# Side-chain swaps in a minibinder against Cys-tRNA deacylase

The target was a bacterial Cys-tRNA(Pro)/Cys-tRNA(Cys) deacylase.

Target sequence: MPKPKPVKTNAQRLLDAAGIQYTIAEYQVDEGDLSGVHAAELLGIPAERVFKTLVLQGASGAYIVCCIPVAEELDLKKLARLAGEKKADLIPQGELLSITGYIRGGCSPIGMKKQFPTYIDETAELFETIAVSAGARGCQLILAPGDLIRYSAGSLADLSFRPGPG

Starting minibinder: MEEFEERLRAAREAYEQAFASAETPEEKKSLREANERFEAAAERLKELGKAHPFPLYRPGSESVVAEIVSVYRFLMDQAREWEAVLRR

Co-folded model of the target and the binder:
Amino acid sequence: MPKPKPVKTNAQRLLDAAGIQYTIAEYQVDEGDLSGVHAAELLGIPAERVFKTLVLQGASGAYIVCCIPVAEELDLKKLARLAGEKKADLIPQGELLSITGYIRGGCSPIGMKKQFPTYIDETAELFETIAVSAGARGCQLILAPGDLIRYSAGSLADLSFRPGPG
Amino acid sequence: MEEFEERLRAAREAYEQAFASAETPEEKKSLREANERFEAAAERLKELGKAHPFPLYRPGSESVVAEIVSVYRFLMDQAREWEAVLRR
């Protein structure tokens, strides 16, 4: 007899309804380290294939979603320029739930309360699949970046901060 | 990878147009040197792809993944530089 299947997250249900293929990778949450780099270590997946979801607010008040590799930092100037904003800043962590419906360490680019402009770091196209949060801590969706782009109505972009020659 | 090959093709077209528009030997030399580095990087990425076919994840490939990402970013940065020149 197969084991009972785990309860699906909202992101999983939405992908199923859209006919998008994905797999799930699970890991035991380390409450002492919720970082995406640690999640990649626990999953045994190169950090370059695991993408964190960040939510920003532009000077206009518009919200913007970005997916970048977990080990990298978002370049706020690049993002502001792409989004046509004078500046953009990460939202305070305390606002995440009310804006997206997700908690820290479980923010998926799929299934937020509202659709926001979404940018995915261009390196995603290098991989047949990438990992993003499934919307619950300890649970990652593994899916094709083209499917994520299509579903989110998003785009690939140069998002990562790279320090100059030092 | 058909979309990535198209981006490489577009970058090469931008190079050719930038080179044709260059006014001095120094500008042409700089562009030619940049194109040599671009084509070497594109070839390196192909070599890495042959040795480590997509998808890139497998045990023991972590350093190769980092190199692939680095080479890809170099290619895209150069492509954007050439395209920006054309939009001046």

All structures and outcomes here came from a structure prediction model rather than from measurement, so real binding may differ.

## Round 1: aspartate 77 to proline

Swapping aspartate 77 to proline, in the binder's third helix, gave a far poorer predicted binder than the starting design. Asp77 had formed a salt bridge with the target's Arg162, despite lying near its like-charged Asp158. Proline made no lasting contact, and the binder's Met76 and Arg80 also lost packing. Lacking a backbone NH, proline probably disturbed the helix. The starting design remained the incumbent, the best so far.

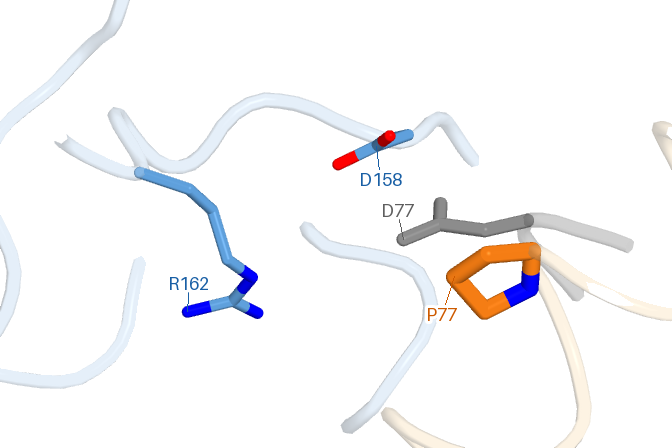
Aspartate 77 to proline, with the old side chain in gray, the new one in orange and the target's Asp158 and Arg162 in blue. Here and below, any dashes link polar atoms that lie close in one sampled model; only those that persist from model to model count as bonds in the text.

## Round 2: arginine 7 to proline

With arginine 7 changed to proline in the first helix, the design was expected to be a weaker binder and was dropped. Arg7 had made salt bridges to the target's Glu122 and Glu125, and proline offered nothing in their place. Either the missing charge or strain in the helix could have been responsible.

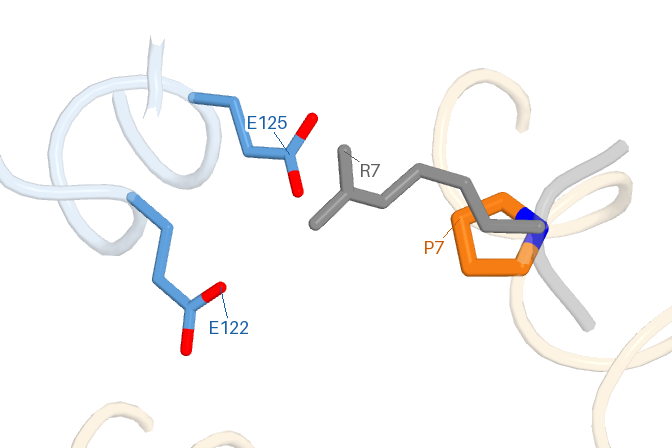
Arginine 7 to proline, beside the target's Glu122 and Glu125.

## Round 3: proline 55 to histidine

Changing proline 55 to histidine, in a binder loop, left predicted binding about the same, and the incumbent stayed. Pro55 had rested against the target's Glu128, whereas histidine found no regular partner. That contact apparently contributed little.

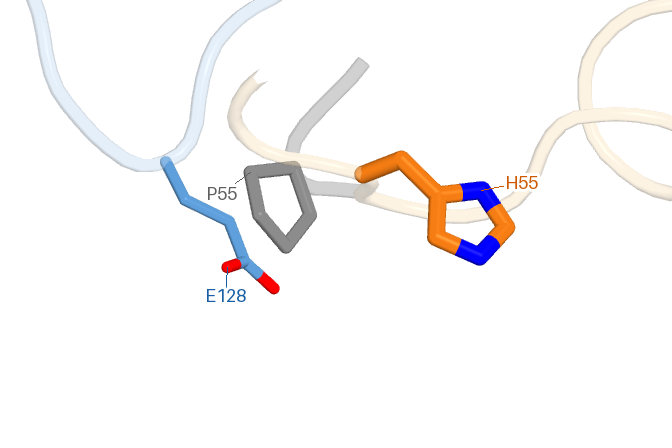
Proline 55 to histidine, near the target's Glu128.

## Round 4: arginine 7 to asparagine

The swap of arginine 7 to asparagine made neither a better nor a poorer predicted binder, and it was not kept. Like proline, asparagine gave up the salt bridges to the target's Glu122 and Glu125. Those bridges therefore looked dispensable, which pointed to proline's effect on the backbone as the problem in round 2.

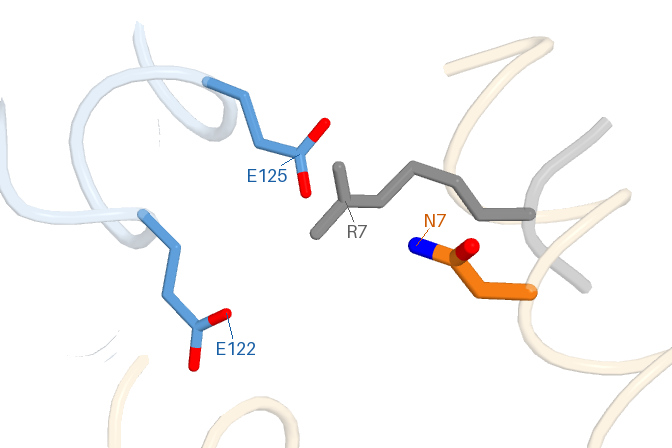
Arginine 7 to asparagine, with the target's Glu122 and Glu125.

## Round 5: methionine 76 to arginine

A much weaker binder was expected when methionine 76, in the third helix, became arginine. Met76 had lain against the target's Glu122. A positive charge might seem a natural partner for glutamate, but the variant could not be placed reliably on the target, leaving no contacts to interpret. Perhaps the site suited an uncharged, greasy side chain. The incumbent stood.

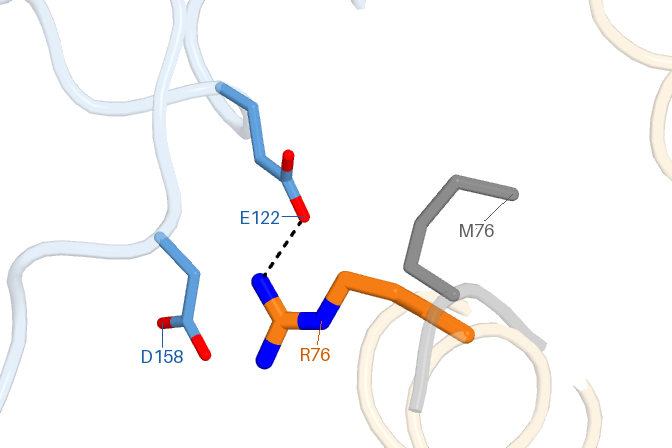
Methionine 76 to arginine, with the target's Glu122 and Asp158.

## Round 6: proline 55 to methionine and arginine 73 to threonine

This round combined proline 55 to methionine in the loop with arginine 73 to threonine in the third helix. The result was a poorer predicted binder, and neither swap was kept.

Arg73 had made a salt bridge to the target's Asp121, a hydrogen bond to Ser160 and close contacts with Thr123 and the like-charged Arg162. The shorter threonine reached only Arg162. Met55 merely grazed the target's Leu126, Phe127 and Glu128. Losing the arginine's network seemed the likelier cause, although neither swap was tested alone.

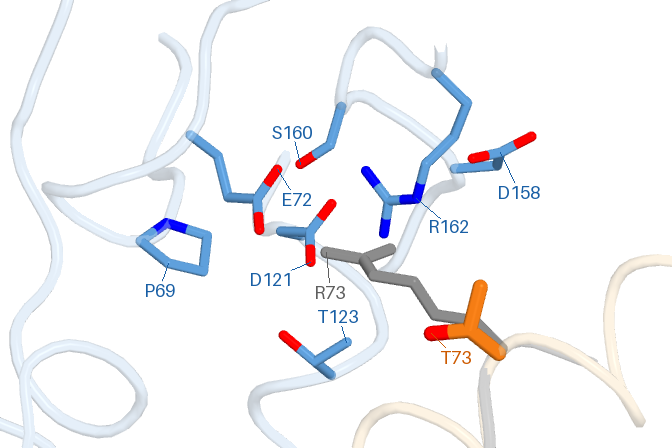
Arginine 73 to threonine, among target residues including Asp121, Thr123, Ser160 and Arg162.

## Round 7: tyrosine 72 to asparagine

Turning tyrosine 72 to asparagine, also in the third helix, produced a far poorer predicted binder. Tyr72 had nestled among the target's Glu122, Thr123, Glu125 and Leu126, hydrogen bonding to Glu125 and to the backbone of Glu122. Asparagine kept only the Leu126 contact, and a new one between the binder's Val69 and the target's Phe127 did not compensate. Asparagine can form hydrogen bonds, but it presumably lacked the ring's reach and surface. The incumbent kept its tyrosine.

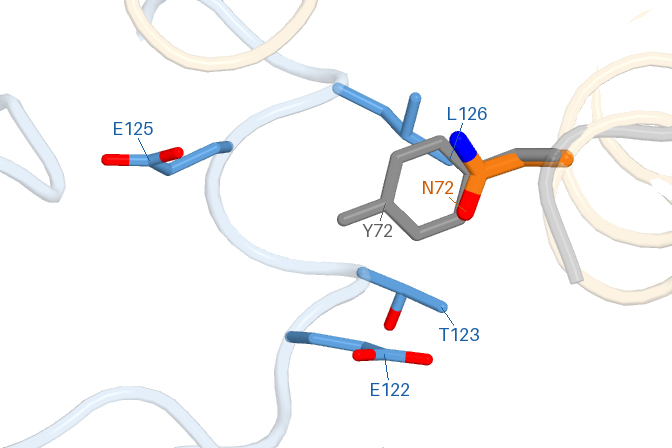
Tyrosine 72 to asparagine, facing the target's Glu122, Thr123, Glu125 and Leu126.

## Round 8: glutamate 3 to histidine

Swapping glutamate 3 to histidine, in the first helix, gave a better predicted binder. Glu3 had made no lasting contact. His3 hydrogen bonded to the target's Glu122, used its backbone to bond to Glu125, and settled against Glu125 and Leu156.

Its neighbours joined in: the binder's Met1 met the target's Glu125, and Phe4 gained a backbone hydrogen bond to the same residue, while Arg7 lost its salt bridge there. Removing a negative charge plausibly let this end of the helix approach the acidic patch. This design became the incumbent.

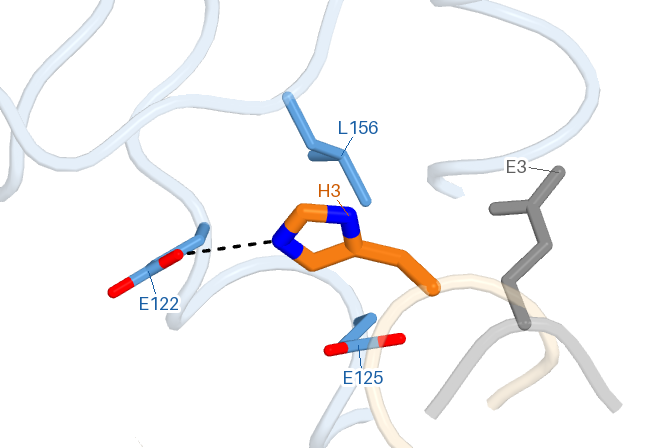
Glutamate 3 to histidine, with the old binder laid onto the new pose beside the target's Glu122, Glu125 and Leu156.

## Round 9: proline 55 to isoleucine

Predicted binding hardly moved when proline 55 was changed to isoleucine, so the swap was left behind. In the new incumbent, Pro55 only brushed the target's Arg49, and isoleucine made no consistent contact. As in round 3, this loop position seemed to matter little.

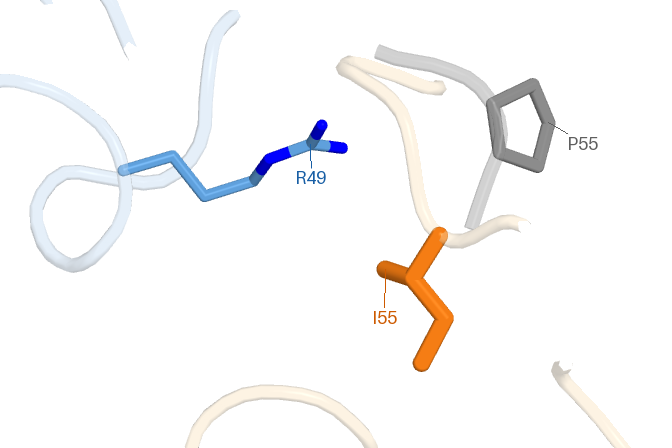
Proline 55 to isoleucine, with the old binder laid onto the new pose near the target's Arg49.

## Round 10: methionine 1 to isoleucine and tyrosine 72 to glutamate

Together, methionine 1 to isoleucine and tyrosine 72 to glutamate were expected to make a much weaker binder, and both were discarded. Met1, at the binder's tip, had touched the target's Glu125 and Leu126, part of the patch that Tyr72 covered. The model found no trustworthy arrangement for the new complex. Trading the ring for a negative charge beside target glutamates was a plausible cause, but the two swaps could not be separated.

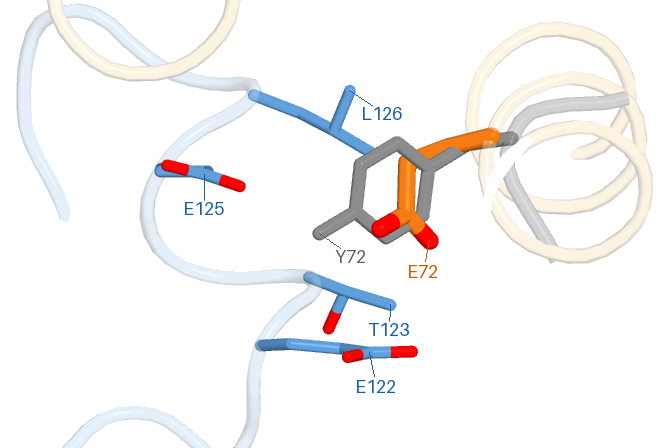
Tyrosine 72 to glutamate, with the target's Glu122, Thr123, Glu125 and Leu126.

## Round 11: phenylalanine 4 to aspartate

Changing phenylalanine 4 to aspartate, in the first helix, made a poorer predicted binder. Phe4's backbone hydrogen bond to the target's Glu125 gave way to a faint contact with Leu126. The binder's His3 and Tyr72 lost their hydrogen bonds to the target's Glu122, and His3 also left Leu156, although Arg7 gained a salt bridge to Glu122. A negative charge near this acidic surface may have shifted the helix, which would explain how a side-chain swap cost a backbone bond. The incumbent held.

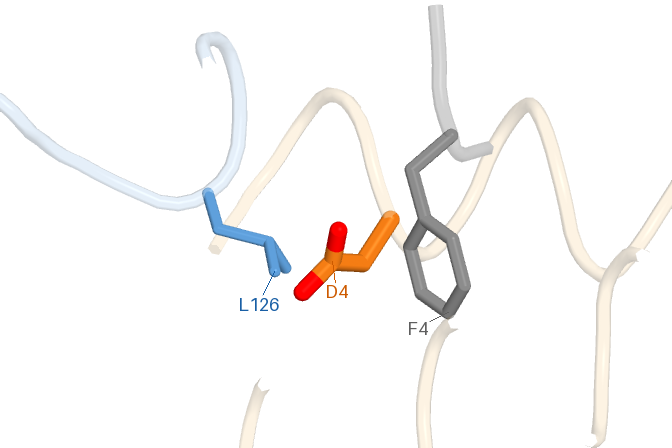
Phenylalanine 4 to aspartate, with the old binder laid onto the new pose near the target's Leu126.

## Round 12: methionine 76 to asparagine

With methionine 76 swapped to asparagine, the design was expected to be a weaker binder and was set aside. Asn76 hydrogen bonded to the target's Glu122 where methionine had simply leaned on it. Meanwhile, the binder's His3 lost its own bond to Glu122, and both Met1 and His3 lost packing against the target's Glu125. The new hydrogen bond apparently did not repay those losses.

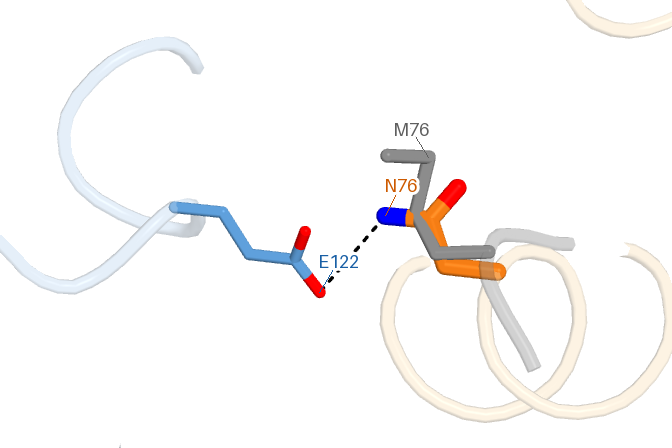
Methionine 76 to asparagine, next to the target's Glu122.

## Round 13: glycine 49 to phenylalanine and tryptophan 82 to phenylalanine

Pairing glycine 49 to phenylalanine in the second helix with tryptophan 82 to phenylalanine in the third yielded a better predicted binder. Gly49 had made no lasting contact, but Phe49 reached the target's Leu126, a natural hydrophobic partner. Position 82 had no regular target partner before or after.

The added packing offered one explanation, and replacing a flexible glycine may also have steadied the helix. Neither swap was tried alone, however, so neither could claim the credit. Both joined His3 in the new incumbent.

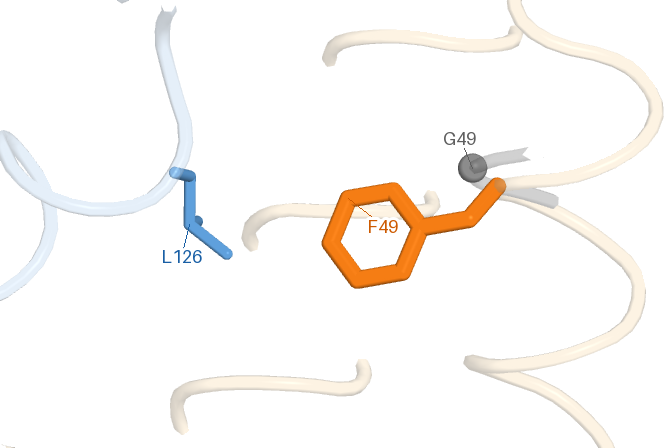
Glycine 49 to phenylalanine, beside the target's Leu126.

## Round 14: alanine 42 to valine

Alanine 42 to valine, in the second helix, was expected to bind about as well as the incumbent and was not adopted. Neither side chain engaged the target, and the binder seemed to tolerate the extra bulk.

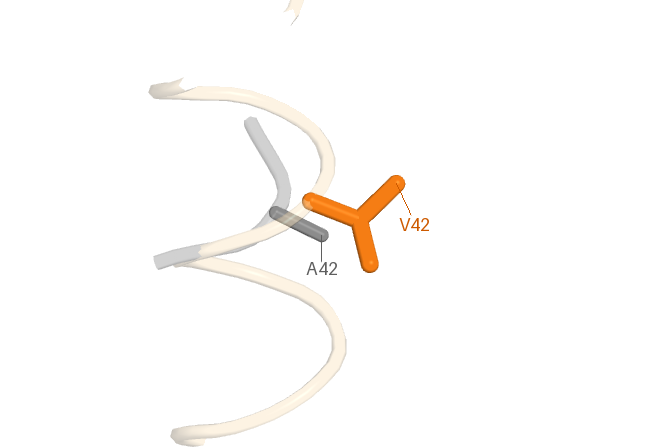
Alanine 42 to valine, with no target residue close enough to be drawn.

## Round 15: valine 69 to glutamate

The third-helix swap of valine 69 to glutamate resulted in a far poorer predicted binder. Val69 had sat against the target's Glu48. Glutamate preserved that contact but brought a negative charge close to the target's Glu48 and Glu72, making repulsion the likely cause. Valine stayed.

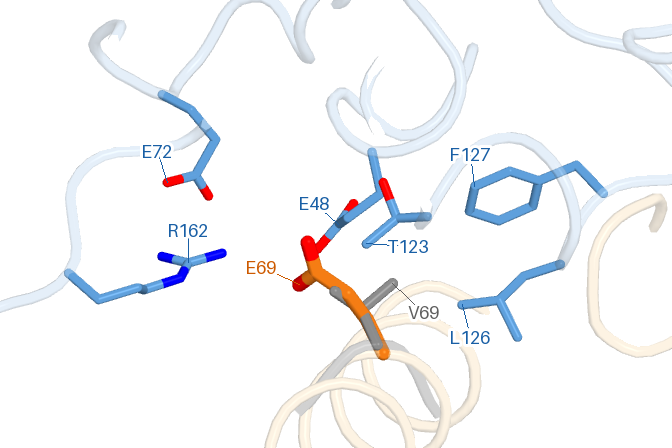
Valine 69 to glutamate, among target residues including Glu48, Glu72 and Phe127.

## Round 16: methionine 76 to glutamate

When methionine 76 became glutamate, the design was expected to be a much weaker binder. Glu76 still touched the target's Glu122, but its charge now lay near both Glu122 and Glu125. The binder's Met1 and His3 lost contact with the target's Leu126 and Leu156, respectively, and Phe4 lost its backbone bond to Glu125. Repulsion probably added to the cost of replacing methionine with something polar. The incumbent was unchanged.

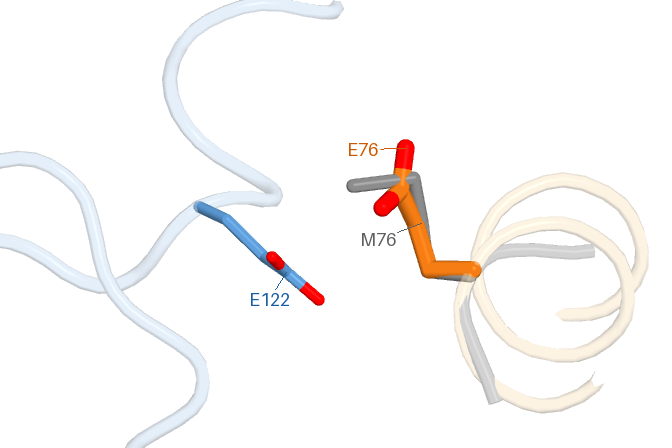
Methionine 76 to glutamate, beside the target's Glu122.

## Round 17: tyrosine 72 to serine

Swapping tyrosine 72 to serine made a far poorer predicted binder, which was dropped. Of tyrosine's target partners, serine retained only Leu126. The binder's Phe49 and Ile68 lost their hold on that leucine, while Phe4 gained a contact with it but gave up its bond to the target's Glu125. A salt bridge from the binder's Arg7 to Glu122 was no rescue. The large ring appeared to organize the packing around it.

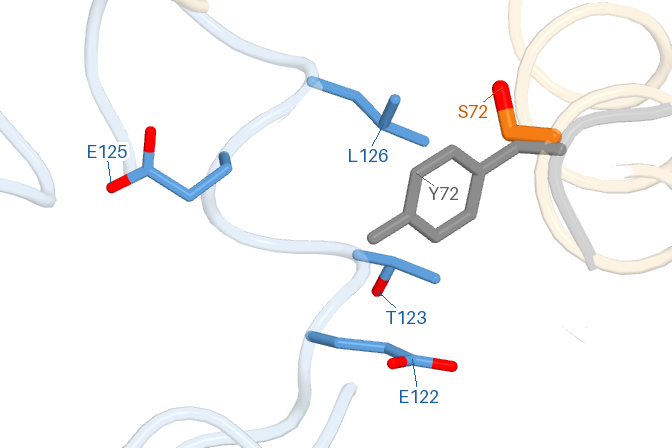
Tyrosine 72 to serine, facing the target's Glu122, Thr123, Glu125 and Leu126.

## Round 18: tyrosine 72 to arginine

Tyrosine 72 to arginine was expected to give a much weaker binder than the incumbent. Arginine is long and opposite in charge to the target's Glu122 and Glu125, yet the model could not settle on a dependable complex. No new contacts were available to explain this, but charge seemed a poor substitute for tyrosine's flat ring and hydroxyl group.

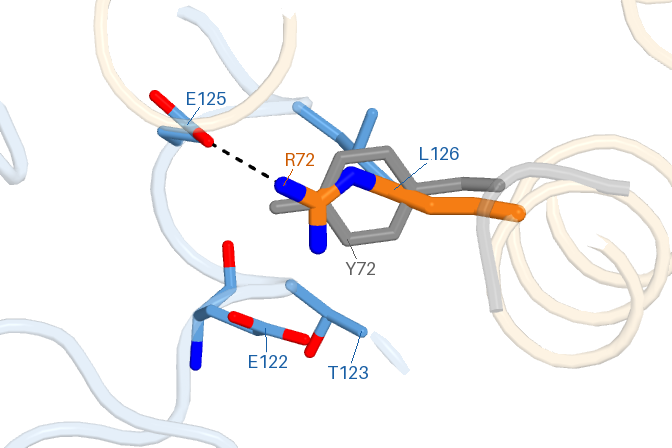
Tyrosine 72 to arginine, with the target's Glu122, Thr123, Glu125 and Leu126.

## The final design

The best design overall was the incumbent from round 13, carrying glutamate 3 to histidine, glycine 49 to phenylalanine and tryptophan 82 to phenylalanine. It was a better predicted binder than the start, with a confidently modelled interface.

Final sequence: MEHFEERLRAAREAYEQAFASAETPEEKKSLREANERFEAAAERLKELFKAHPFPLYRPGSESVVAEIVSVYRFLMDQAREFEAVLRR

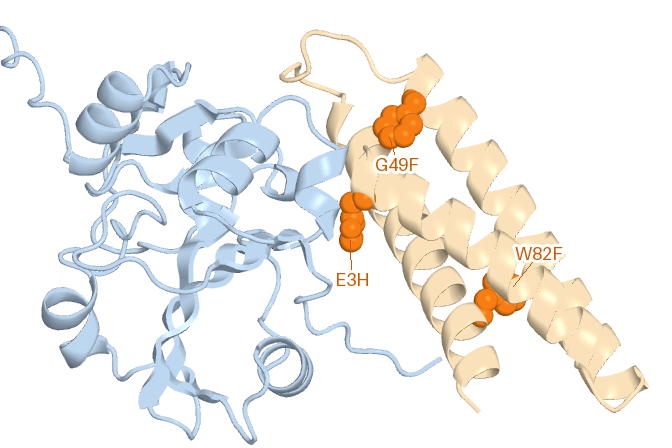
The whole final complex, with the target in pale blue, the binder in pale orange and the side chains that differ from the start as orange spheres.

## What this target wants from a binder

The predictions favored an interface carried by the binder's third helix, centred on the target's Glu122, Thr123, Glu125 and Leu126. Binder position 72 called for tyrosine, which combined broad packing with hydrogen bonds. Nonpolar Val69 and Met76 outperformed every replacement tried, even though both faced glutamates. Beside them, the binder's Arg73, Asp77 and Arg80 supplied salt bridges, and Val65 and Ile68 added packing, though their separate contributions were not established.

Outside that helix, the predictions favored histidine at binder position 3 and phenylalanine at 4. Phenylalanine at 49, against the target's Leu126, was favored in combination with Phe82. Positions 7, 42 and 55 tolerated some change.

The swaps to avoid were prolines within helices, acidic side chains at binder positions 3, 4, 69 and 76, and small polar residues at 72 or 76. Arginine fared badly at those last two positions as well: acidic as this patch was, the predictions favored well-fitting, uncharged side chains at its centre.